Side-chain swaps in a minibinder against a TPM domain

The binder covered an exposed β-strand and the neighbouring helices and loops of its target, a TPM domain-containing protein from Bacteroidota. This surface offered backbone hydrogen bonds along the strand, with aromatic, aliphatic and charged side chains on either side. Nothing was tested at the bench: all structures and effects on binding were computed.

Target sequence: MKIPFLSKQPKHFFKPEEEDQLIAAIREAEAKSSGEIRVHVEPKFKGEDAFARALVCFKELEMQKTKQQNGVLFYLAYEQHKFAIVADQGINAVVPANFWDEIRDNLHTAFQKKQFLEGLKAAILQTGEQLKAHFPHAGDDDQNELPDEISKA

Starting minibinder, 74 residues: RPRRRRARLILIVVIDWDGDEPEGPFAFDEDDPEMAREYRAFLRARRRARTRAERRAAERRFEAITRAYVEAHR

Modelled complex:
Amino acid sequence: MKIPFLSKQPKHFFKPEEEDQLIAAIREAEAKSSGEIRVHVEPKFKGEDAFARALVCFKELEMQKTKQQNGVLFYLAYEQHKFAIVADQGINAVVPANFWDEIRDNLHTAFQKKQFLEGLKAAILQTGEQLKAHFPHAGDDDQNELPDEISKA
Amino acid sequence: RPRRRRARLILIVVIDWDGDEPEGPFAFDEDDPEMAREYRAFLRARRRARTRAERRAAERRFEAITRAYVEAHR
Repeated sequence: MKIPFLSKQPKHFFKPEEEDQLIAAIREAEAKSSGEIRVHVEPKFKGEDAFARALVCFKELEMQKTKQQNGVLFYLAYEQHKFAIVADQGINAVVPANFWDEIRDNLHTAFQKKQFLEGLKAAILQTGEQLKAHFPHAGDDDQNELPDEISKA
Repeated sequence: RPRRRRARLILIVVIDWDGDEPEGPFAFDEDDPEMAREYRAFLRARRRARTRAERRAAERRFEAITRAYVEAHR
């Protein structure tokens, strides 16, 4: 039984059932690979801008510490309507040339239609396919340390 | 004569879904002081931009700088 815990009456952008779907998508996307995907959601960014804030979050979540440089952070500041993706060098070196351009454009379109859950799930799963293809994880090691909750500020 | 540093290039995409066009993807070496300076110059240019054309110009300039940086440090 996992008990990372959605607090009672939190101010959440995603409903509890939507968070469950995102967590499931992250787990699916990380399955069979050594990559790490995280989602960080907060009302508004702190610091200079969303770019700078996403970098801080990437480091605070220790995503730069994957052995194959294959961490990916999806960052959302929902009151400011800003979204960012930070991807480490290892995955960037292997994805198709326009992979992040397509993710960017699809998320932009989905978010303009307020399809936040569906857009983010699709991006997570598409990233997971690249992780599985290029960083396969073989063996019995169940060391996936993915939190049961979305990272929040 | 300094050793040639191997750049660690992260990729960043930014989306403002309420009317601005998306920015990036950008390749970025956060440990290089000159990239940090160029990034701050990009932020200032974007803050001062009053039109879509000006925002795109700032983005294109930063993209060109990052591309030149990648070439110089491969």

The binder's first strand and the loop after it paired with the target's backbone from His81 to Ala87. Its second strand and first helix lay over the region around target Phe51.

The first mutant had threonine in place of binder Trp17, and predicted binding was unchanged relative to the parent sequence, meaning the best design so far. Tryptophan had touched target Leu76, Tyr78, His81, Lys82, Phe83, Phe111 and Phe116. Threonine kept only His81, backbone hydrogen bond included, and the Phe111 and Phe116 contacts. Binder Ile15 now reached target Phe111, perhaps offsetting the loss of the large ring.

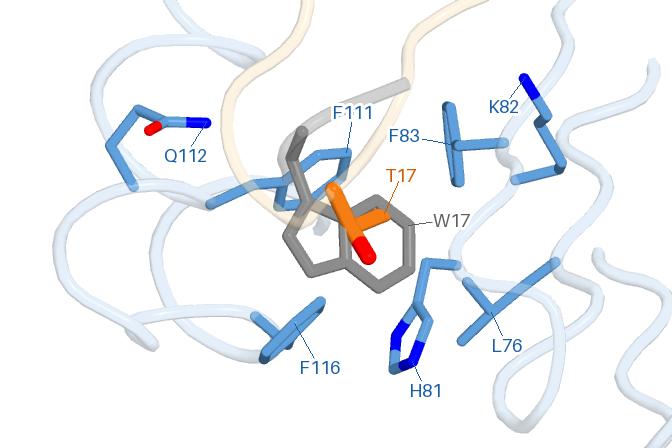
Threonine (orange) in place of binder Trp17 (gray), with target residues including His81, Phe83, Phe111 and Phe116 in blue. These views use one predicted model apiece and draw its polar contacts as dashes; only those that persist from model to model count as bonds in the text.

The mutant with serine in place of binder Arg8 was predicted to associate about as readily as the parent sequence. This loop arginine had formed a salt bridge with target Asp88, hydrogen-bonded to the Gln64 backbone and rested against Gln64 and Gln69. Serine only grazed target Gln69 and Gln89, suggesting that the arginine's contacts brought little net benefit.

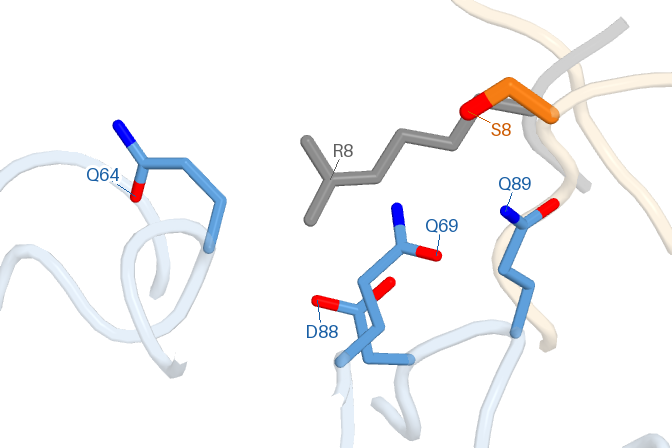
Serine in place of binder Arg8, near target Gln64, Gln69, Asp88 and Gln89.

With methionine in place of binder Phe26, the modelled complex stayed about as stable as before. Both side chains reached from the second strand to target Phe51. Nearby, the backbone hydrogen bond to target Arg104 moved from binder Gly24 to Glu23, and binder Gly19 gained one to target His108, without evident advantage.

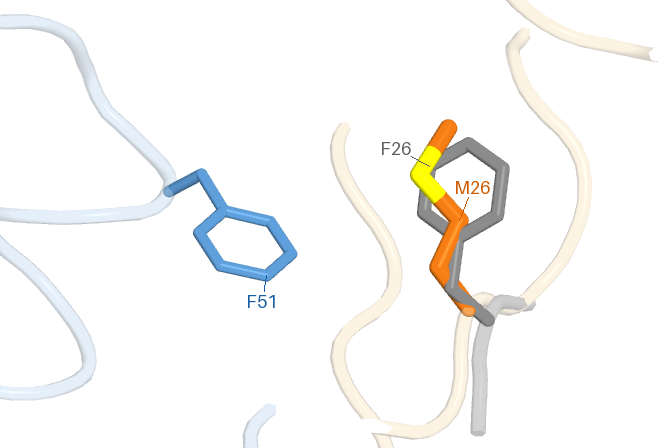
Methionine in place of binder Phe26, beside target Phe51.

For tyrosine in place of binder Leu11, in the first strand, the binding prediction was essentially unchanged. Tyrosine kept leucine's backbone pairing with target Ala87 and its contacts with Asn92 and Trp100. The larger ring was accommodated but found no new partner.

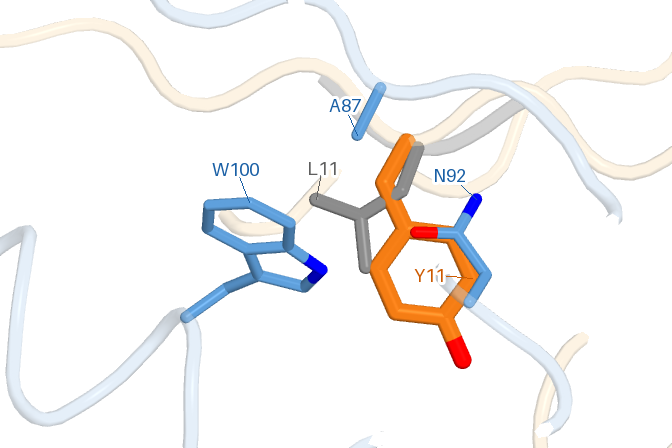
Tyrosine in place of binder Leu11, with target Ala87, Asn92 and Trp100.

The mutant carrying arginine in place of binder Asp20 was expected to bind about as readily as the parent sequence. The loop aspartate had only brushed target His108, and arginine made no lasting contact, which probably explained why reversing the charge mattered so little.

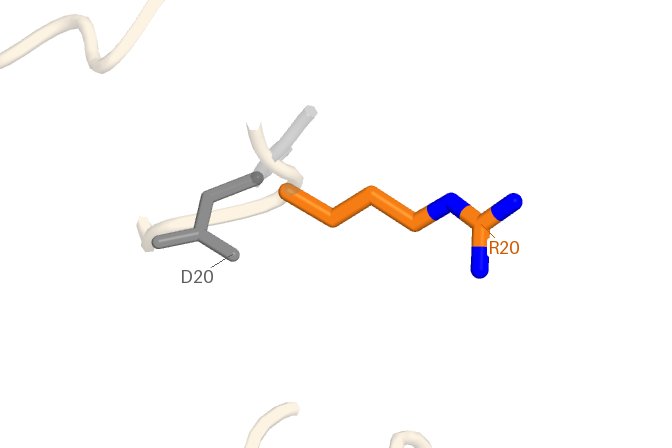
Arginine in place of binder Asp20, with no target residue close enough to be drawn.

With valine in place of binder Ile10, the complex was predicted to strengthen. Isoleucine, early in the first strand, had skimmed target Leu55, Val86, Ala87, Asp88 and Asn92, whereas valine settled against Val86. Both are β-branched and suit a strand, so the shorter side chain may simply have fitted better. This swap was carried forward.

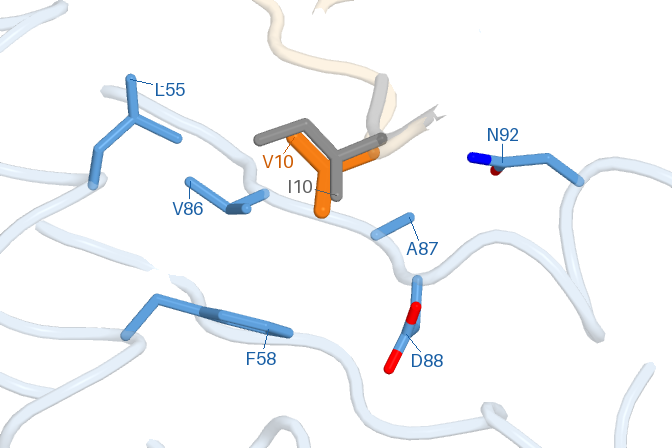
Valine in place of binder Ile10, among target residues including Leu55, Phe58 and Val86.

Leucine in place of binder Arg8 left computed binding level with the new parent sequence. Arginine's salt bridge and hydrogen bond gave way to packing against target Lys59 and Gln64, while binder Leu9 traded a backbone hydrogen bond to target Gln89 for packing. The gains and losses apparently balanced.

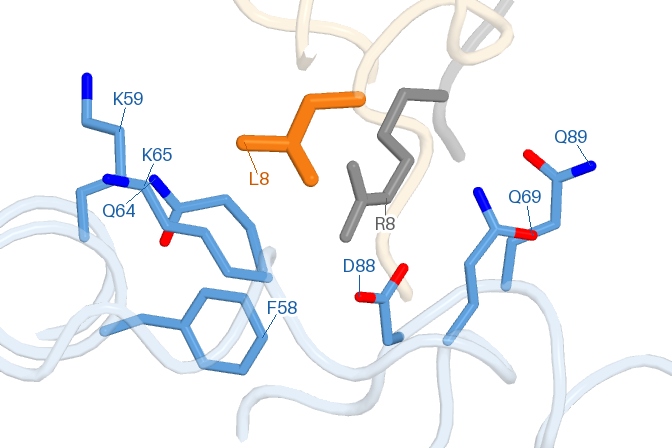
Leucine in place of binder Arg8, near target Lys59, Gln64, Asp88 and Gln89.

The mutant with alanine in place of binder Arg47 was predicted to associate much as the parent sequence did. The first helix lost its salt bridge to target Glu48, alanine found no steady partner, and binder Ile12 came away from target Val86. Exposed ion pairs compete with water, and this one seemed dispensable.

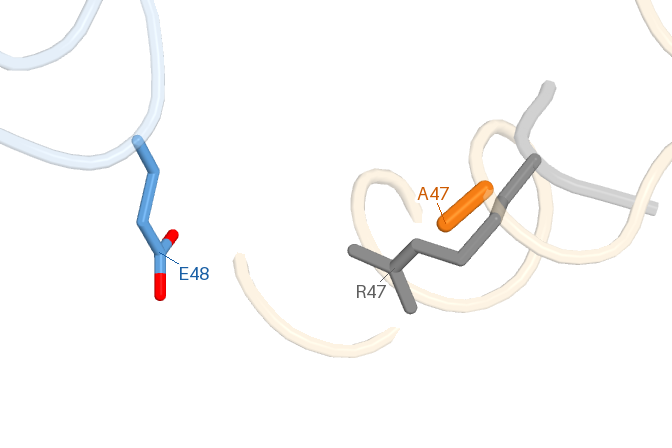
Alanine in place of binder Arg47, opposite target Glu48.

With histidine in place of binder Asp18, the modelled complex held about as well as before. Both loop residues lay against target His81 and hydrogen-bonded to it, so that contact did not appear to require a negative charge.

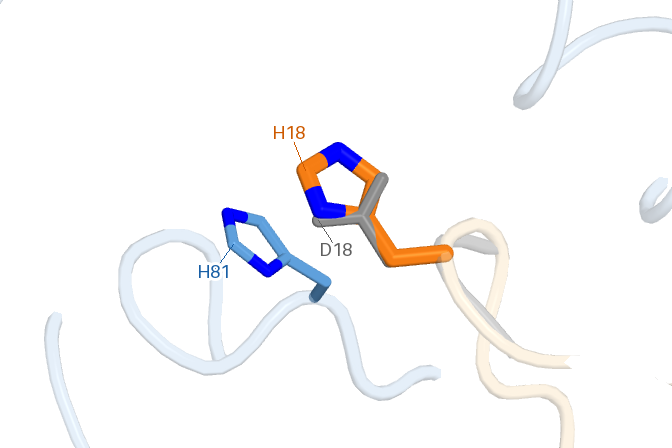
Histidine in place of binder Asp18, beside target His81.

For leucine in place of binder Ile15, predicted binding weakened relative to the parent sequence. Leucine kept the strand's backbone pairing with target Phe83 and still touched Phe83 and His108, but lost Arg104 and Leu107 on the target's helix. Since the two side chains are isomers, the position of the branch probably determined the fit.

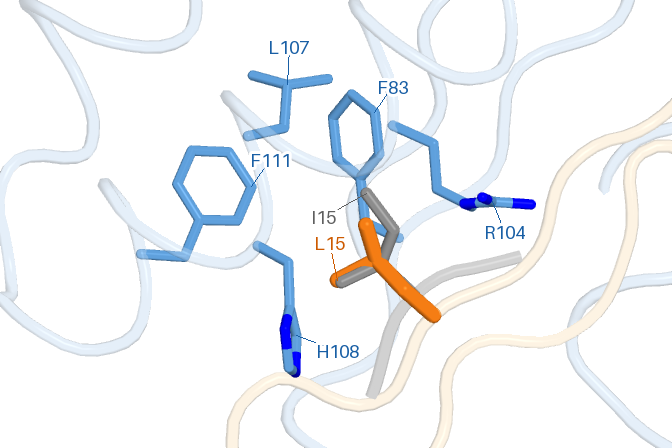
Leucine in place of binder Ile15, with target Phe83, Arg104, Leu107 and His108.

The mutant bearing valine in place of binder Pro22 was expected to associate as readily as the parent sequence, or nearly so. Valine met target Arg104 and His108 as proline had, although binder Trp17 lost touch with target Tyr78. The loop did not seem to depend on proline's rigidity here.

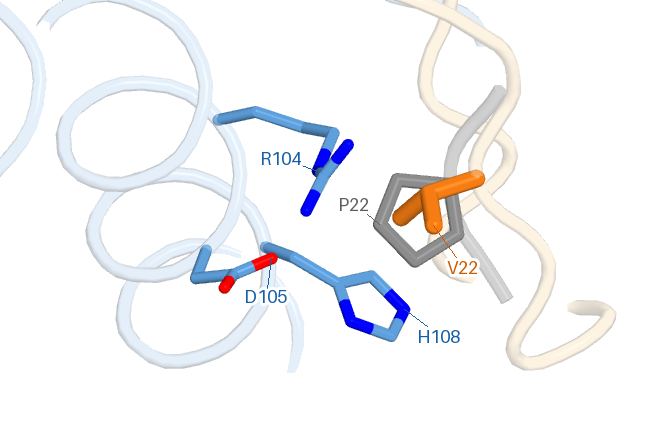
Valine in place of binder Pro22, near target Arg104, Asp105 and His108.

With glutamate in place of binder Asp16, the complex was predicted to weaken. Aspartate, at the end of the first strand, had formed a salt bridge with target Lys82. Glutamate still lay against the lysine but no longer made the bridge, presumably because its extra methylene carried the charge out of position.

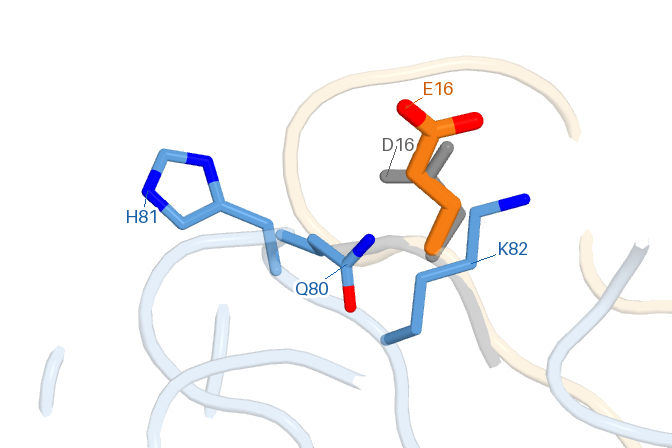
Glutamate in place of binder Asp16, with target Gln80, His81 and Lys82.

For histidine in place of binder Arg8, predicted binding improved on the parent sequence. Histidine gave up the salt bridge to target Asp88 and the bond to the Gln64 backbone, but hydrogen-bonded to Gln69 and Asp88 and nestled against Gln64, Asp88 and Gln89. A compact ring that can both donate and accept hydrogen bonds may have suited this polar patch better than a long, flexible chain. His8 joined Val10 in the parent sequence.

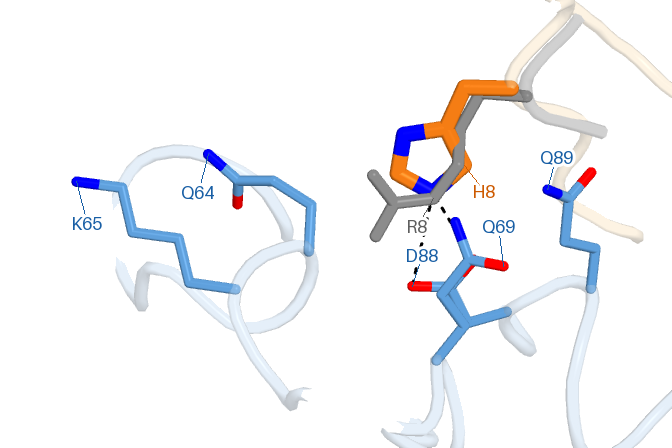
Histidine in place of binder Arg8, among target Gln64, Gln69, Asp88 and Gln89.

The mutant with tyrosine in place of binder Phe26 was predicted to associate more readily than the parent sequence. Either ring rested on target Phe51, and the added hydroxyl showed no hydrogen bond to the target. Binder Val13 regained a contact with target Ile85 seen in the starting design, but the contacts did not clearly explain the gain. Tyr26 was kept alongside His8 and Val10.

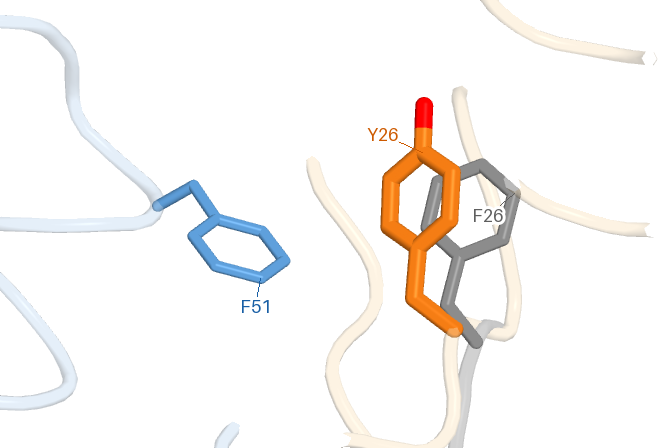
Tyrosine in place of binder Phe26, beside target Phe51.

With glutamate in place of binder Leu9, the modelled complex weakened. Leucine had used its backbone to hydrogen-bond with target Gln89. Glutamate leaned on Gln89 and kept some of that bonding but lost the backbone-to-backbone link, and binder His8 lost its contact with the same glutamine. The loop may have shifted.

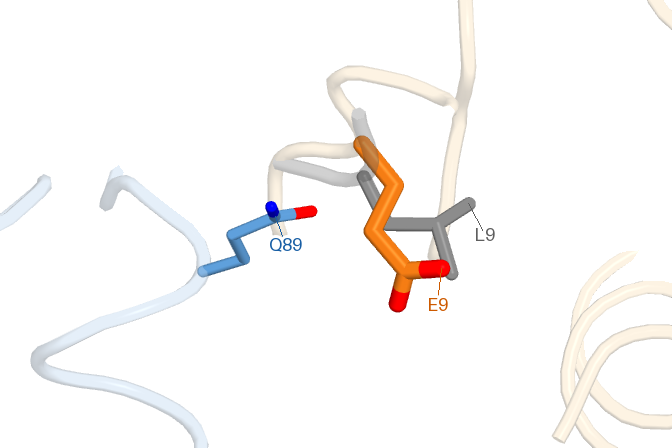
Glutamate in place of binder Leu9, beside target Gln89.

For glutamine in place of binder Leu9, computed binding was also weaker than that of the parent sequence. This time the backbone hydrogen bonds to target Gln89 survived, so neither their disruption nor a negative charge could account for both mutants. Leucine may have helped shape the loop, though the contacts left the cause open.

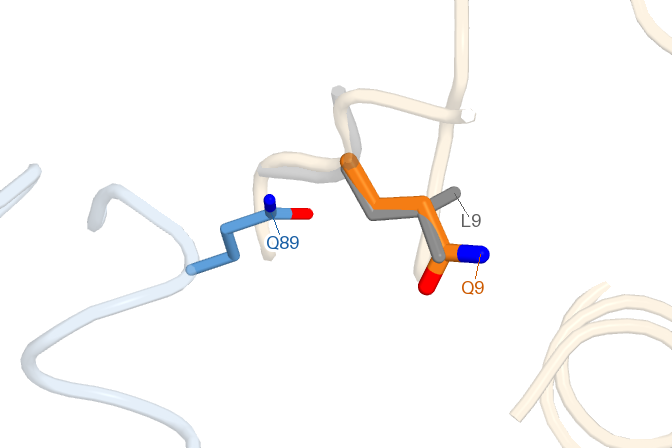
Glutamine in place of binder Leu9, beside target Gln89.

The mutant carrying threonine in place of binder His8 was expected to bind less readily than the parent sequence. Threonine retained none of histidine's contacts with target Gln64, Gln69, Asp88 and Gln89, and binder Ile12 drew away from target Leu55. A small hydroxyl side chain had earlier matched arginine, so this loss supported a benefit particular to histidine.

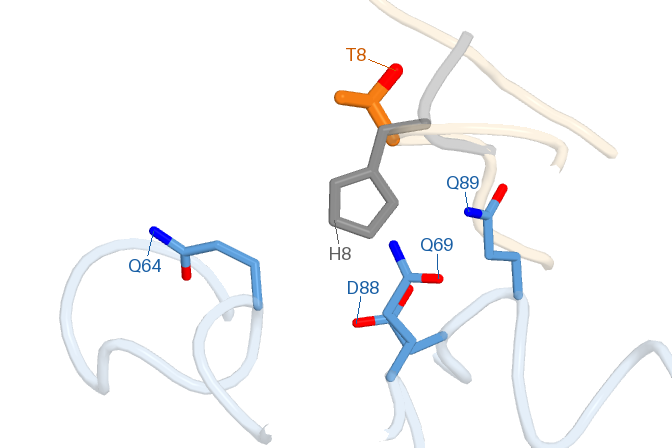
Threonine in place of binder His8, near target Gln64, Gln69, Asp88 and Gln89.

With isoleucine in place of binder Val13, the complex's predicted stability stayed about the same. Isoleucine kept the strand pairing with target Ile85 and the packing against Ile85 and Arg104, and also reached Trp100. Meanwhile binder His8 lost target Gln64 and binder Ile12 lost target Val86, possibly cancelling any gain.

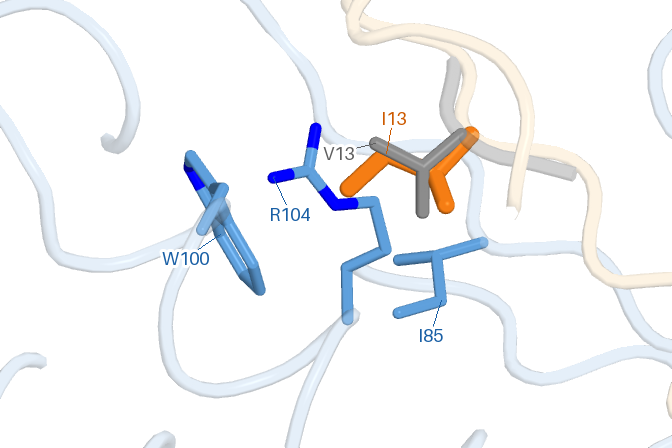
Isoleucine in place of binder Val13, with target Ile85, Trp100 and Arg104.

Leucine in place of binder Asp18 left predicted binding close to that of the parent sequence. Leucine still touched target His81 but lost the hydrogen bond, and binder His8 slipped from target Gln64. The bond to target His81 therefore seemed to contribute little.

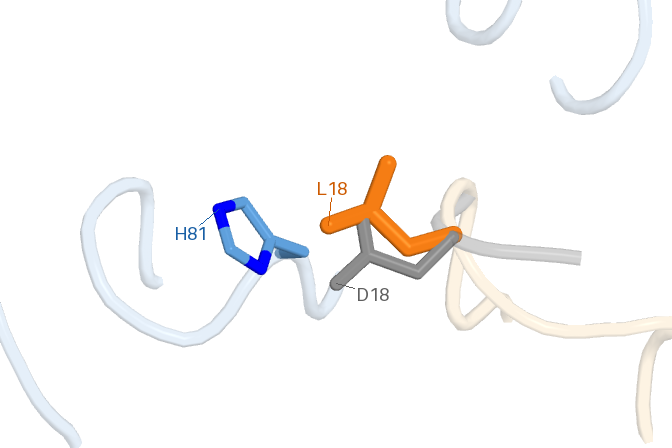
Leucine in place of binder Asp18, beside target His81.

The best design overall carried histidine in place of Arg8, valine in place of Ile10 and tyrosine in place of Phe26. It was predicted to bind far better than the starting design, and its interface was modelled with confidence.

Final sequence: RPRRRRAHLVLIVVIDWDGDEPEGPYAFDEDDPEMAREYRAFLRARRRARTRAERRAAERRFEAITRAYVEAHR

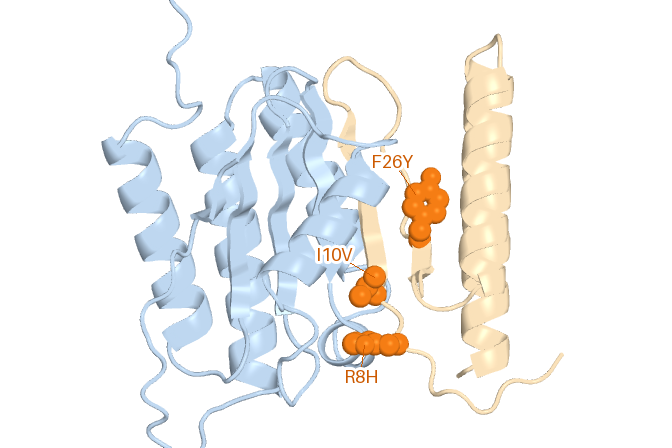
The final complex, with the target in pale blue, the binder in pale orange and the side chains that differ from the start as orange spheres.

The predictions favored a binder whose Leu11, Val13, Ile15 and Trp17 paired by backbone with target Ala87, Ile85, Phe83 and His81. Along that stretch they preferred a compact valine at binder position 10 against target Val86, isoleucine at 15 reaching target Arg104 and Leu107, and a short acid at 16 for target Lys82. On the flanks they favored binder His8 at target Gln69 and Asp88, leucine at binder position 9, and binder Tyr26 on target Phe51.

The swaps to avoid, by the same predictions, were leucine at binder position 15, glutamate at 16, glutamate or glutamine at 9, and threonine in place of His8. Binder positions 11, 13, 17, 18, 20, 22 and 47 tolerated the alternatives tried, one at a time, without improving. On this surface, side-chain shape and reach at a few positions appeared to matter more for predicted binding than added bulk or charge.